# Tuning an antibody Fv against a bacterial thioredoxin

The target is a bacterial thioredoxin, a small protein that reduces disulfides using a pair of cysteines.

Target sequence: MPASDTPLDVNATDFDDIIQQASVPVLVDFWASWCGPCQAAAPEVAKLAKSNAGKALVLKVNTEQQQALAARYGVRSIPFFAVFKNGQIHWQQAGLMSAAQLNQALHS

Starting Fv: VH: EVTLKESGPALVKPTQTLTLTCTFSGFSLSDPEVAVGWIRQPPGKALEWLANIFWRDKKLYNPSLKNRLTISKDTSKNQVVLTMTNMDPVDTATYYCARLYRLIFDVWGQGTMVTVSS VL: DIQMTQSPSSLSASVGDRVTITCLASEDIIFMLAWYQQKPGKAPKLLIYAAEDLESGVPSRFSGSGSGTDYTLTISSLQPEDFATYYCQQYLSSSLTFGGGTKVEIK

Structure prediction before any mutation:
């Protein structure tokens, strides 16, 4: 999949395509624009994407627009983070996370 | 210990602007994981959400009341202020401030009763 | 806005009874639902968040369940101190909405 140094905003179709085709780990940030803690997470997620360009993908899923996708992965609070490897969920956690914490999860 | 307390007038005349202050302790609005919101409850009726304010001044308002509400904060004083314009007798209610943590109202003030009458 | 419909609006039950209160959302709220207890003259108190997670200090006789649009608060053995009004509230959307409340009266 493409090397990107920024987080990618995705709908459900693009999400499925990327998760199934990615040869690198994928970090997903489930968020909403009205969510204060999600806004605090945004610069950390951006740092993660920049530092992992070519080595991982970082996706953003807006839960107000993608309710079915959020429900599929059991998202019950936001921000919610999940790491996918080889099309399968490897790690997940709710709550505000730093770029360092997310990077550790991405490469665990 | 997290606490919140509402203050403001008990009586307001129709058309006047209501100003309520929430003074809190045990947390700071510099913390991105918390926010403060306002909820009201007319006597004998259900709870109605009014507004939230987050750490970077992100504000959310009940759409049906948006044109009448302004929420603001003073982080150094641990205060949040709600103003509501053009008060009417139907706005008679108990007004609560509450902390949001993980987007849920986990701690509430005791509430302050506001009566709107001439 | 996401409409929250609670039922029943009131009920009477005896100490020891199992009490069930339902909350119906007008659209899927993906477990983003809280339950509050409010005793007369007092502020609401958070009981349950994320549909089924008990807030610290809440007795284990309270439980939450449900998914999609349908959610339930259960009190497994009603106690005298459970006499209160109960509210559900969705926090999926930026326009937060409460249910109409359920008043629980002890016979």
């Amino acid at each position: 999949m493409p090397a990107s140094d920024t987080p990618l905003d995705v709908n459900a179709t693009d999400f499925d395509d990327i998760i199934q085709q990615a040869s690198v780990p994928v970090l997903v940030d489930f968020w909403a624009s009205w969510c204060g803690p999600c806004q605090a997470a945004a610069p950390e997620v951006a740092k993660l994407a920049k530092s992992n360009a070519g080595k991982a993908l970082v996706l953003k899923v807006n839960t107000e627009q993608q309710q079915a996708l959020a429900a599929r992965y059991g998202v019950r609070s936001i921000p919610f983070f999940a790491v996918f490897k080889n099309g399968q969920i490897h790690w997940q956690q709710a709550g505000l996370m730093s770029a360092a914490q997310l990077n550790q999860a991405l490469h665990s | 210990e997290v606490t919140l307390k509402e203050s403001g007038p008990a009586l307001v005349k129709p058309t006047q602007t209501l100003t309520l202050t929430c003074t809190f302790s045990g947390f700071s609005l510099s913390d991105p994981e918390v926010a403060v919101g306002w909820i009201r409850q007319p006597p004998g009726k259900a709870l109605e959400w009014l507004a939230n304010i987050f750490w970077r001044d992100k504000k959310l308002y009940n759409p049906s009341l948006k044109n009448r509400l302004t929420i603001s904060k003073d982080t150094s004083k641990n205060q949040v202020v709600l103003t509501m314009t053009n008060m009417d007798p139907v706005d008679t209610a108990t007004y609560y401030c509450a902390r949001l943590y993980r987007l849920i109202f986990d701690v509430w003030g005791q509430g302050t009763m506001v009566t709107v009458s001439s | 806005d996401i409409q929250m419909t609670q039922s029943p609006s009131s009920l009477s039950a005896s100490v020891g009874d199992r009490v069930t209160i339902t909350c119906l959302a007008s659209e899927d709220i993906i477990f983003m639902l809280a339950w509050y207890q409010q005793k007369p003259g007092k502020a609401p108190k958070l009981l349950i968040y994320a549909a089924e997670d008990l807030e610290s200090g809440v007795p284990s006789r309270f439980s939450g369940s449900g998914s999609g649009t349908d959610y339930t608060l259960t009190i497994s053995s009603l106690q005298p101190e459970d006499f209160a009004t109960y509210y559900c509230q969705q926090y999926l959307s930026s326009s937060l909405t409460f249910g109409g409340g359920t008043k629980v009266e002890i016979k």

The site covers the active-site stretch from Ser33 to Ala40, a patch between Thr63 and Ala71, the loop from Val75 to Ile78, and Leu96. Numbering is sequential along each chain, and antibody residues always carry a VH or VL label. All structures and effects described here come from computation, with nothing measured at the bench.

## 1. VL M32E and VL D53Q

The starting Fv, our first working design, has no reliable binding pose, so neither VL Met32 in CDR-L1 nor VL Asp53 in CDR-L2 can be assigned contacts. One mutation adds a negative charge and the other removes one.

Predicted affinity decreases, and both are dropped. The pose is still uncertain, leaving no structural explanation and no way to blame either mutation alone.

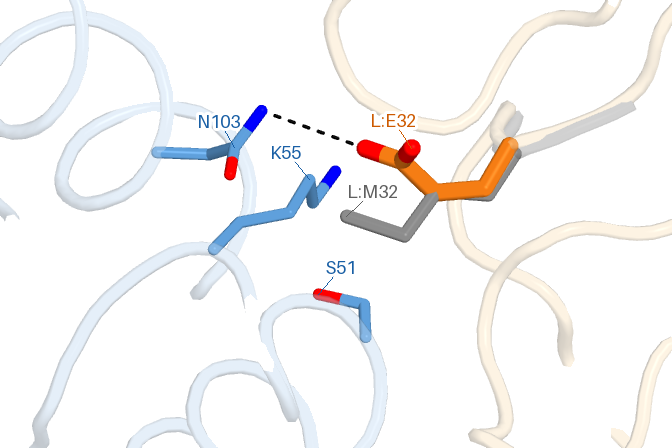
VL M32E near target Ser51, Lys55 and Asn103, with the old binder overlaid on the new pose (old side chain gray, new one orange, target residues blue). Dashes in these pictures mark polar contacts in a single prediction; the description keeps to bonds found in a majority of the models.

## 2. VL L92F

VL Leu92 in CDR-L3, whose contacts are likewise unknown, becomes a larger, aromatic phenylalanine.

Predicted affinity increases, making this the working design. The complex now has a credible pose, with VL Phe92 against target Thr63, Glu64 and Gln67. Those residues are polar, but their methyl and methylene groups offer a surface that a broad ring probably covers better than leucine does.

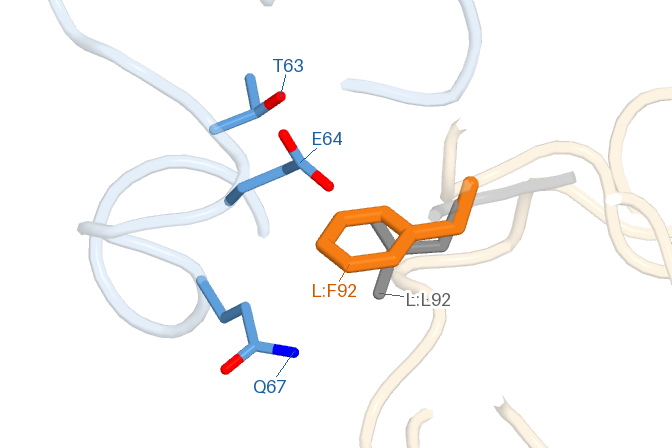
VL L92F with target Thr63, Glu64 and Gln67.

## 3. VL S93L

Next door, VL Ser93 only grazes target Trp34 and Glu64. Leucine makes the position bulkier and hydrophobic.

The result is a large decrease in predicted affinity, so serine stays. The variant cannot be placed reliably on the target. Leucine may crowd the interface or distort CDR-L3, since light contact does not necessarily mean spare room.

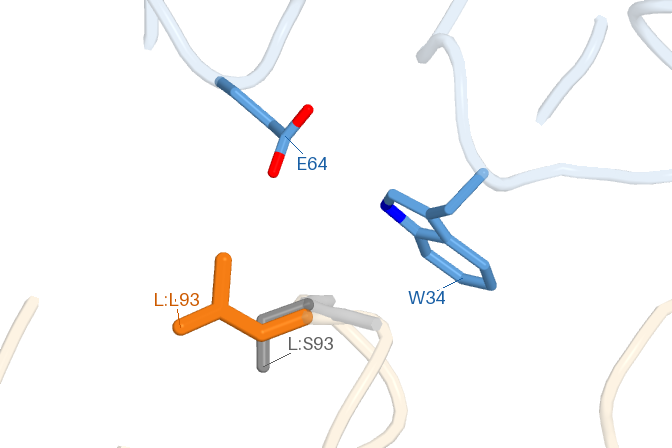
VL S93L with target Trp34 and Glu64.

## 4. VH E33M

VH Glu33 in CDR-H1 rests against target Leu96. Methionine offers similar reach without the charge.

Predicted affinity decreases sharply, and the mutation is discarded. No dependable pose remains. Although glutamate has a hydrophobic neighbor here, its carboxylate may matter for loop shape or electrostatics in a way the contacts don't reveal.

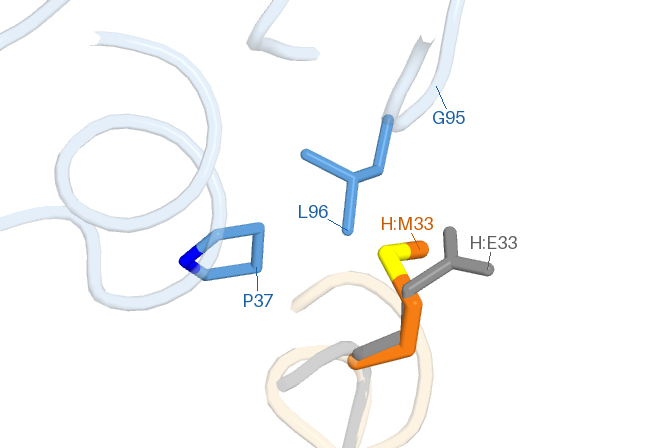
VH E33M with target Pro37, Gly95 and Leu96.

## 5. VH F54Y

In CDR-H2, VH Phe54 lies over target Gly36 and Pro37. Tyrosine adds a hydroxyl to the ring.

Computed affinity is essentially unchanged, and the working design keeps phenylalanine. Tyrosine retains only the Gly36 contact. Elsewhere, VH Leu103 picks up target Cys35 while VH Lys58 loses its packing on target Trp34, so small gains and losses may cancel.

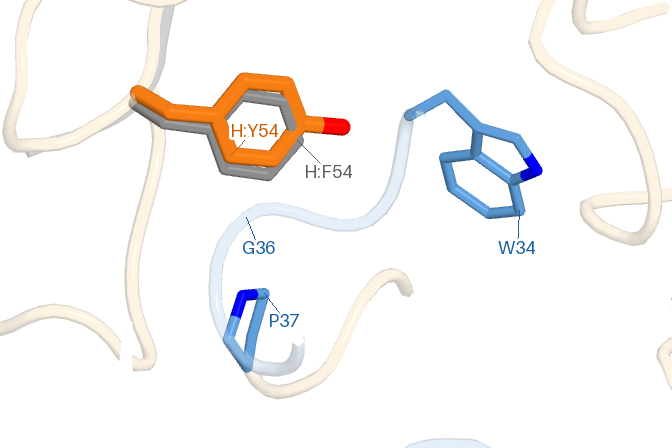
VH F54Y with target Trp34, Gly36 and Pro37.

## 6. VL F31V

VL Phe31 in CDR-L1, which leans on target Arg76, shrinks to valine.

This makes little difference to predicted affinity and is not carried forward. Valine still reaches Arg76, and VL Met32 gains a contact with target Ser77. The aromatic ring apparently offers no net advantage over a small branched side chain.

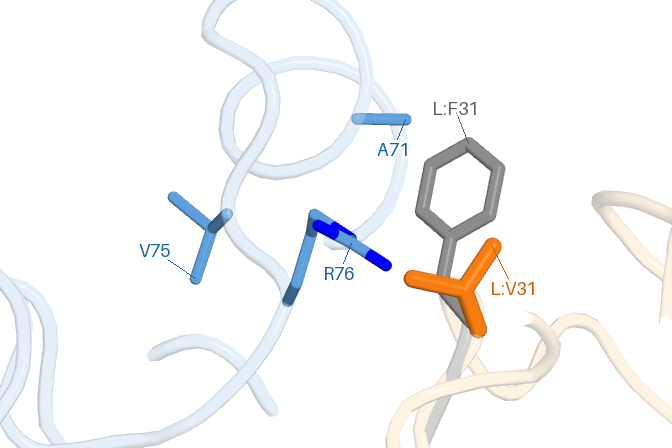
VL F31V with target Ala71, Val75 and Arg76.

## 7. VH E33V

VH Glu33, the neighbor of target Leu96, now becomes a short, beta-branched valine.

Modelled affinity decreases steeply, so glutamate remains. Again there is no trustworthy pose. Two differently shaped hydrophobic residues have now fared badly here, which suggests that glutamate's charge or polarity is what they lack.

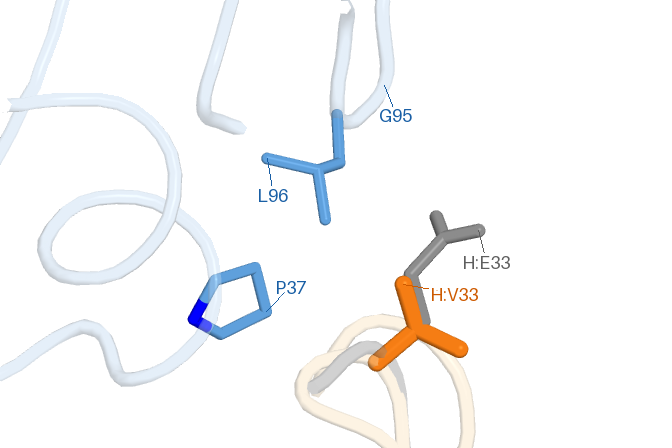
VH E33V with target Pro37, Gly95 and Leu96.

## 8. VL Y91V and VL L96K

Two CDR-L3 positions change together. VL Tyr91 brushes target Trp34 and Arg76, while VL Leu96 has no consistent contact with the target.

The pair increases predicted affinity, and both join the working design. VL Val91 just skims Trp34, but VL Lys96 packs against it. That same tryptophan gains a contact from VL Met32 and a hydrogen bond from the VL Phe92 backbone, while VH Leu103 loses its contact with target Pro37.

A closer fit around Trp34 is the likely reason. Lysine's long chain and positive tip suit an indole ring, and removing tyrosine may let the loops settle, but neither mutation is tested alone.

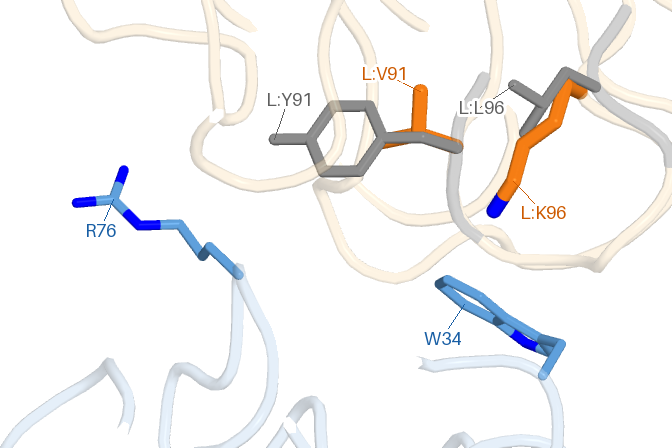
VL Y91V and VL L96K with target Trp34 and Arg76.

## 9. VL M32V

VL Met32 now touches target Trp34, Arg76 and Ile78. Valine keeps the position hydrophobic but is shorter and branched.

A large decrease in predicted affinity follows, and methionine is retained. The pose becomes uncertain. Probably it takes a long, flexible side chain to bridge the active-site tryptophan and the adjacent target loop.

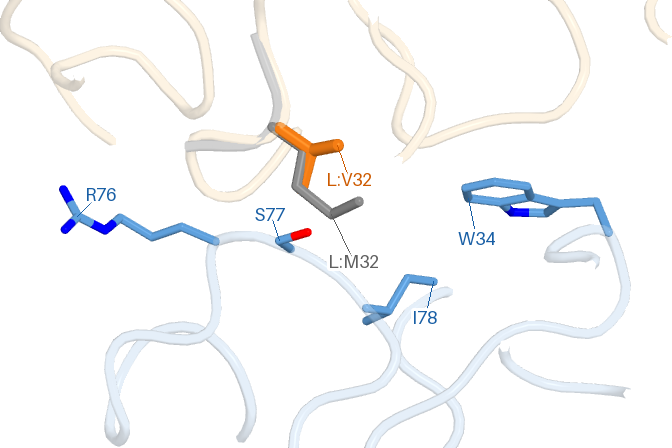
VL M32V, overlaid on the earlier design's pose, with target Trp34, Arg76, Ser77 and Ile78.

## 10. VL I30M

VL Ile30 in CDR-L1 sits against target Thr63 and Gln67. Methionine trades its branching for length.

Predicted affinity decreases markedly, so isoleucine stays. Methionine keeps Gln67 but touches target Ala70 in place of Thr63. That shift hardly explains so large a loss, though the stiffer isoleucine may also help brace CDR-L1.

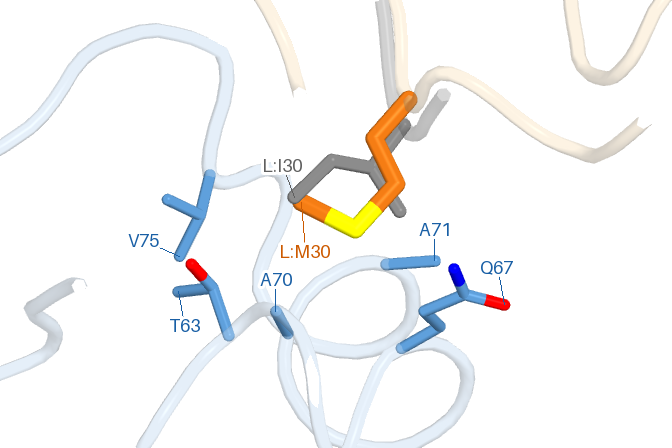
VL I30M with target Thr63, Gln67, Ala70, Ala71 and Val75.

## 11. VL E52D

VL Glu52 in CDR-L2 forms a salt bridge with target Arg76. Aspartate carries the same charge on a chain one carbon shorter.

Predicted affinity holds about level, and the working design is unchanged. The salt bridge survives, presumably because arginine is flexible enough to meet either acid.

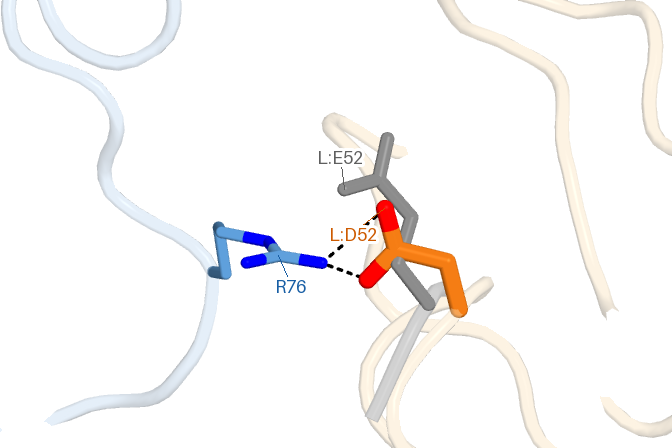
VL E52D with target Arg76.

## 12. VH P32Y

VH Pro32 in CDR-H1 nestles against target Ala40 and Leu96. Tyrosine brings a much larger ring and a freer backbone.

The mutation greatly decreases computed affinity and is set aside. With no convincing pose to inspect, the cause could be crowding, the loss of a loop shape held by proline, or both.

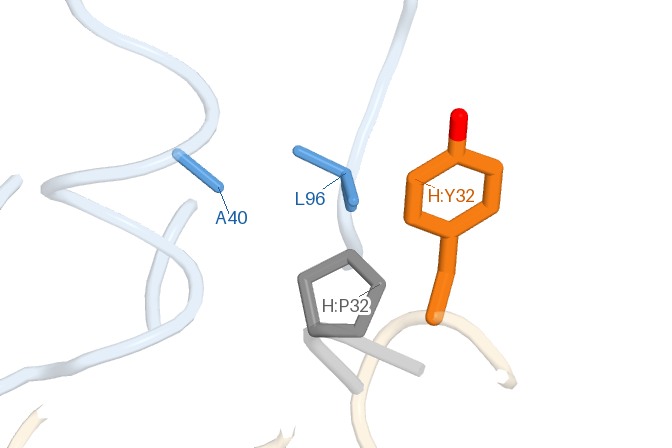
VH P32Y with target Ala40 and Leu96.

## 13. VH L60V

VH Leu60 in CDR-H2, another partner of target Trp34, is shortened to valine.

Predicted affinity decreases, so leucine is kept. Valine makes only glancing contact with the tryptophan, suggesting that leucine's extra reach is needed for close packing.

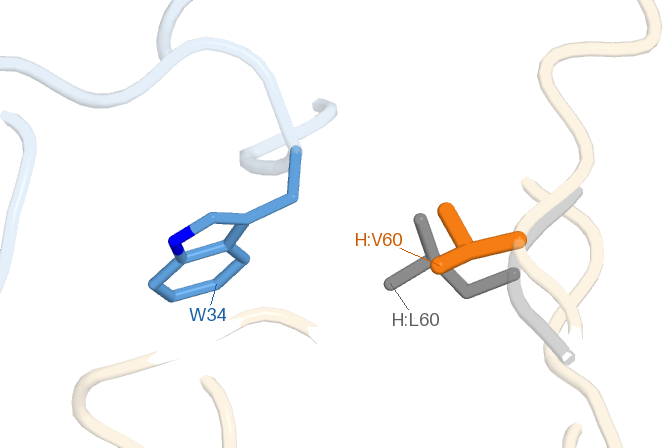
VH L60V with target Trp34.

## 14. VL F31G

VL Phe31 still leans on target Arg76. Glycine removes its side chain altogether.

Predicted affinity increases greatly, and this becomes the working design. VL Gly31 has little contact with Arg76, but VL Glu52 now packs against the arginine as well as pairing with its charge. A hydrogen bond from VL Glu27 to target Gln67 is lost.

Because valine was neutral here on an earlier working design, losing the ring is probably not the whole story. Glycine may clear more room around Arg76 or allow a backbone conformation that neither larger residue adopts easily.

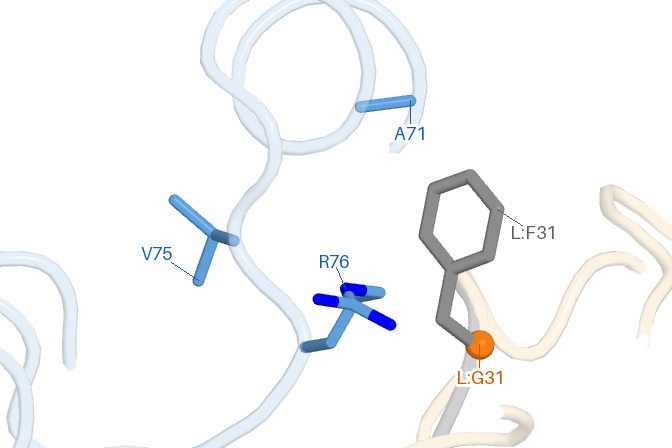
VL F31G with target Ala71, Val75 and Arg76.

## 15. VL M32V

Valine replaces VL Met32 again, this time beside VL Gly31. The methionine still contacts target Trp34, Arg76 and Ile78.

Once more predicted affinity decreases sharply, and the mutation is dropped. The pose is unresolved, so the neighboring glycine apparently cannot compensate for valine's short reach.

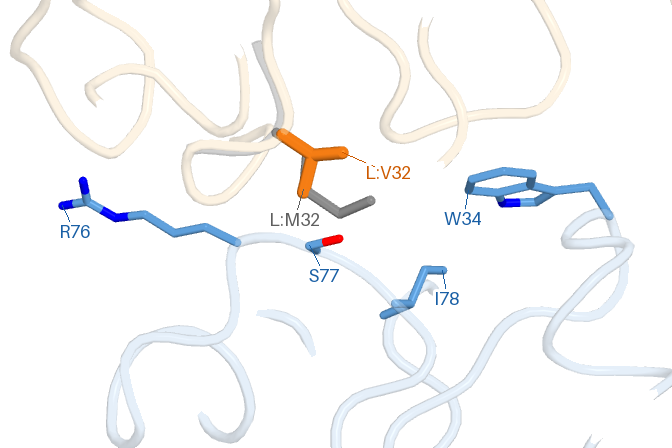
VL M32V with target Trp34, Arg76, Ser77 and Ile78.

## What this target wants from a binder

The best design of the series carries VL F31G, Y91V, L92F and L96K, with VH unchanged. Its modelled interface is well defined, and its predicted affinity is far above that of the start.

Final Fv: VH: EVTLKESGPALVKPTQTLTLTCTFSGFSLSDPEVAVGWIRQPPGKALEWLANIFWRDKKLYNPSLKNRLTISKDTSKNQVVLTMTNMDPVDTATYYCARLYRLIFDVWGQGTMVTVSS VL: DIQMTQSPSSLSASVGDRVTITCLASEDIIGMLAWYQQKPGKAPKLLIYAAEDLESGVPSRFSGSGSGTDYTLTISSLQPEDFATYYCQQVFSSSKTFGGGTKVEIK

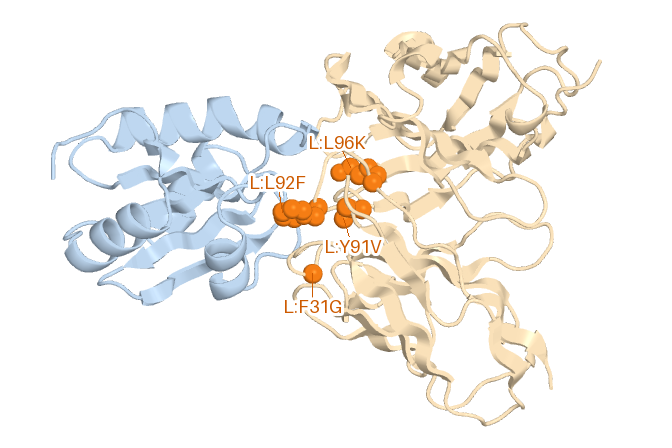
The final complex, with the target pale blue, the binder pale orange and side chains that differ from the start as orange spheres.

The predictions favor surrounding target Trp34 with long side chains that offer nonpolar surface: VL Met32, VL Lys96, VH Lys58, VH Leu60 and VH Leu103. Nearby, an aromatic ring at VH position 54 covers target Gly36, while VH Trp55 and VH Lys58 hydrogen-bond to the target backbone at Gly36 and Ser33, respectively.

Around target Arg76, they favor glycine at VL position 31, with salt bridges from VL Asp53 and from either acid at VL position 52. The target's Thr63 to Gln67 patch suits aromatic VL Phe92 and branched VL Ile30, and target Leu96 is best met by VH Pro32 and VH Glu33.

The predictions argue against shortening VL Met32 or VH Leu60, lengthening VL Ile30, adding bulk at VL Ser93 or VH Pro32, and making VH Glu33 hydrophobic.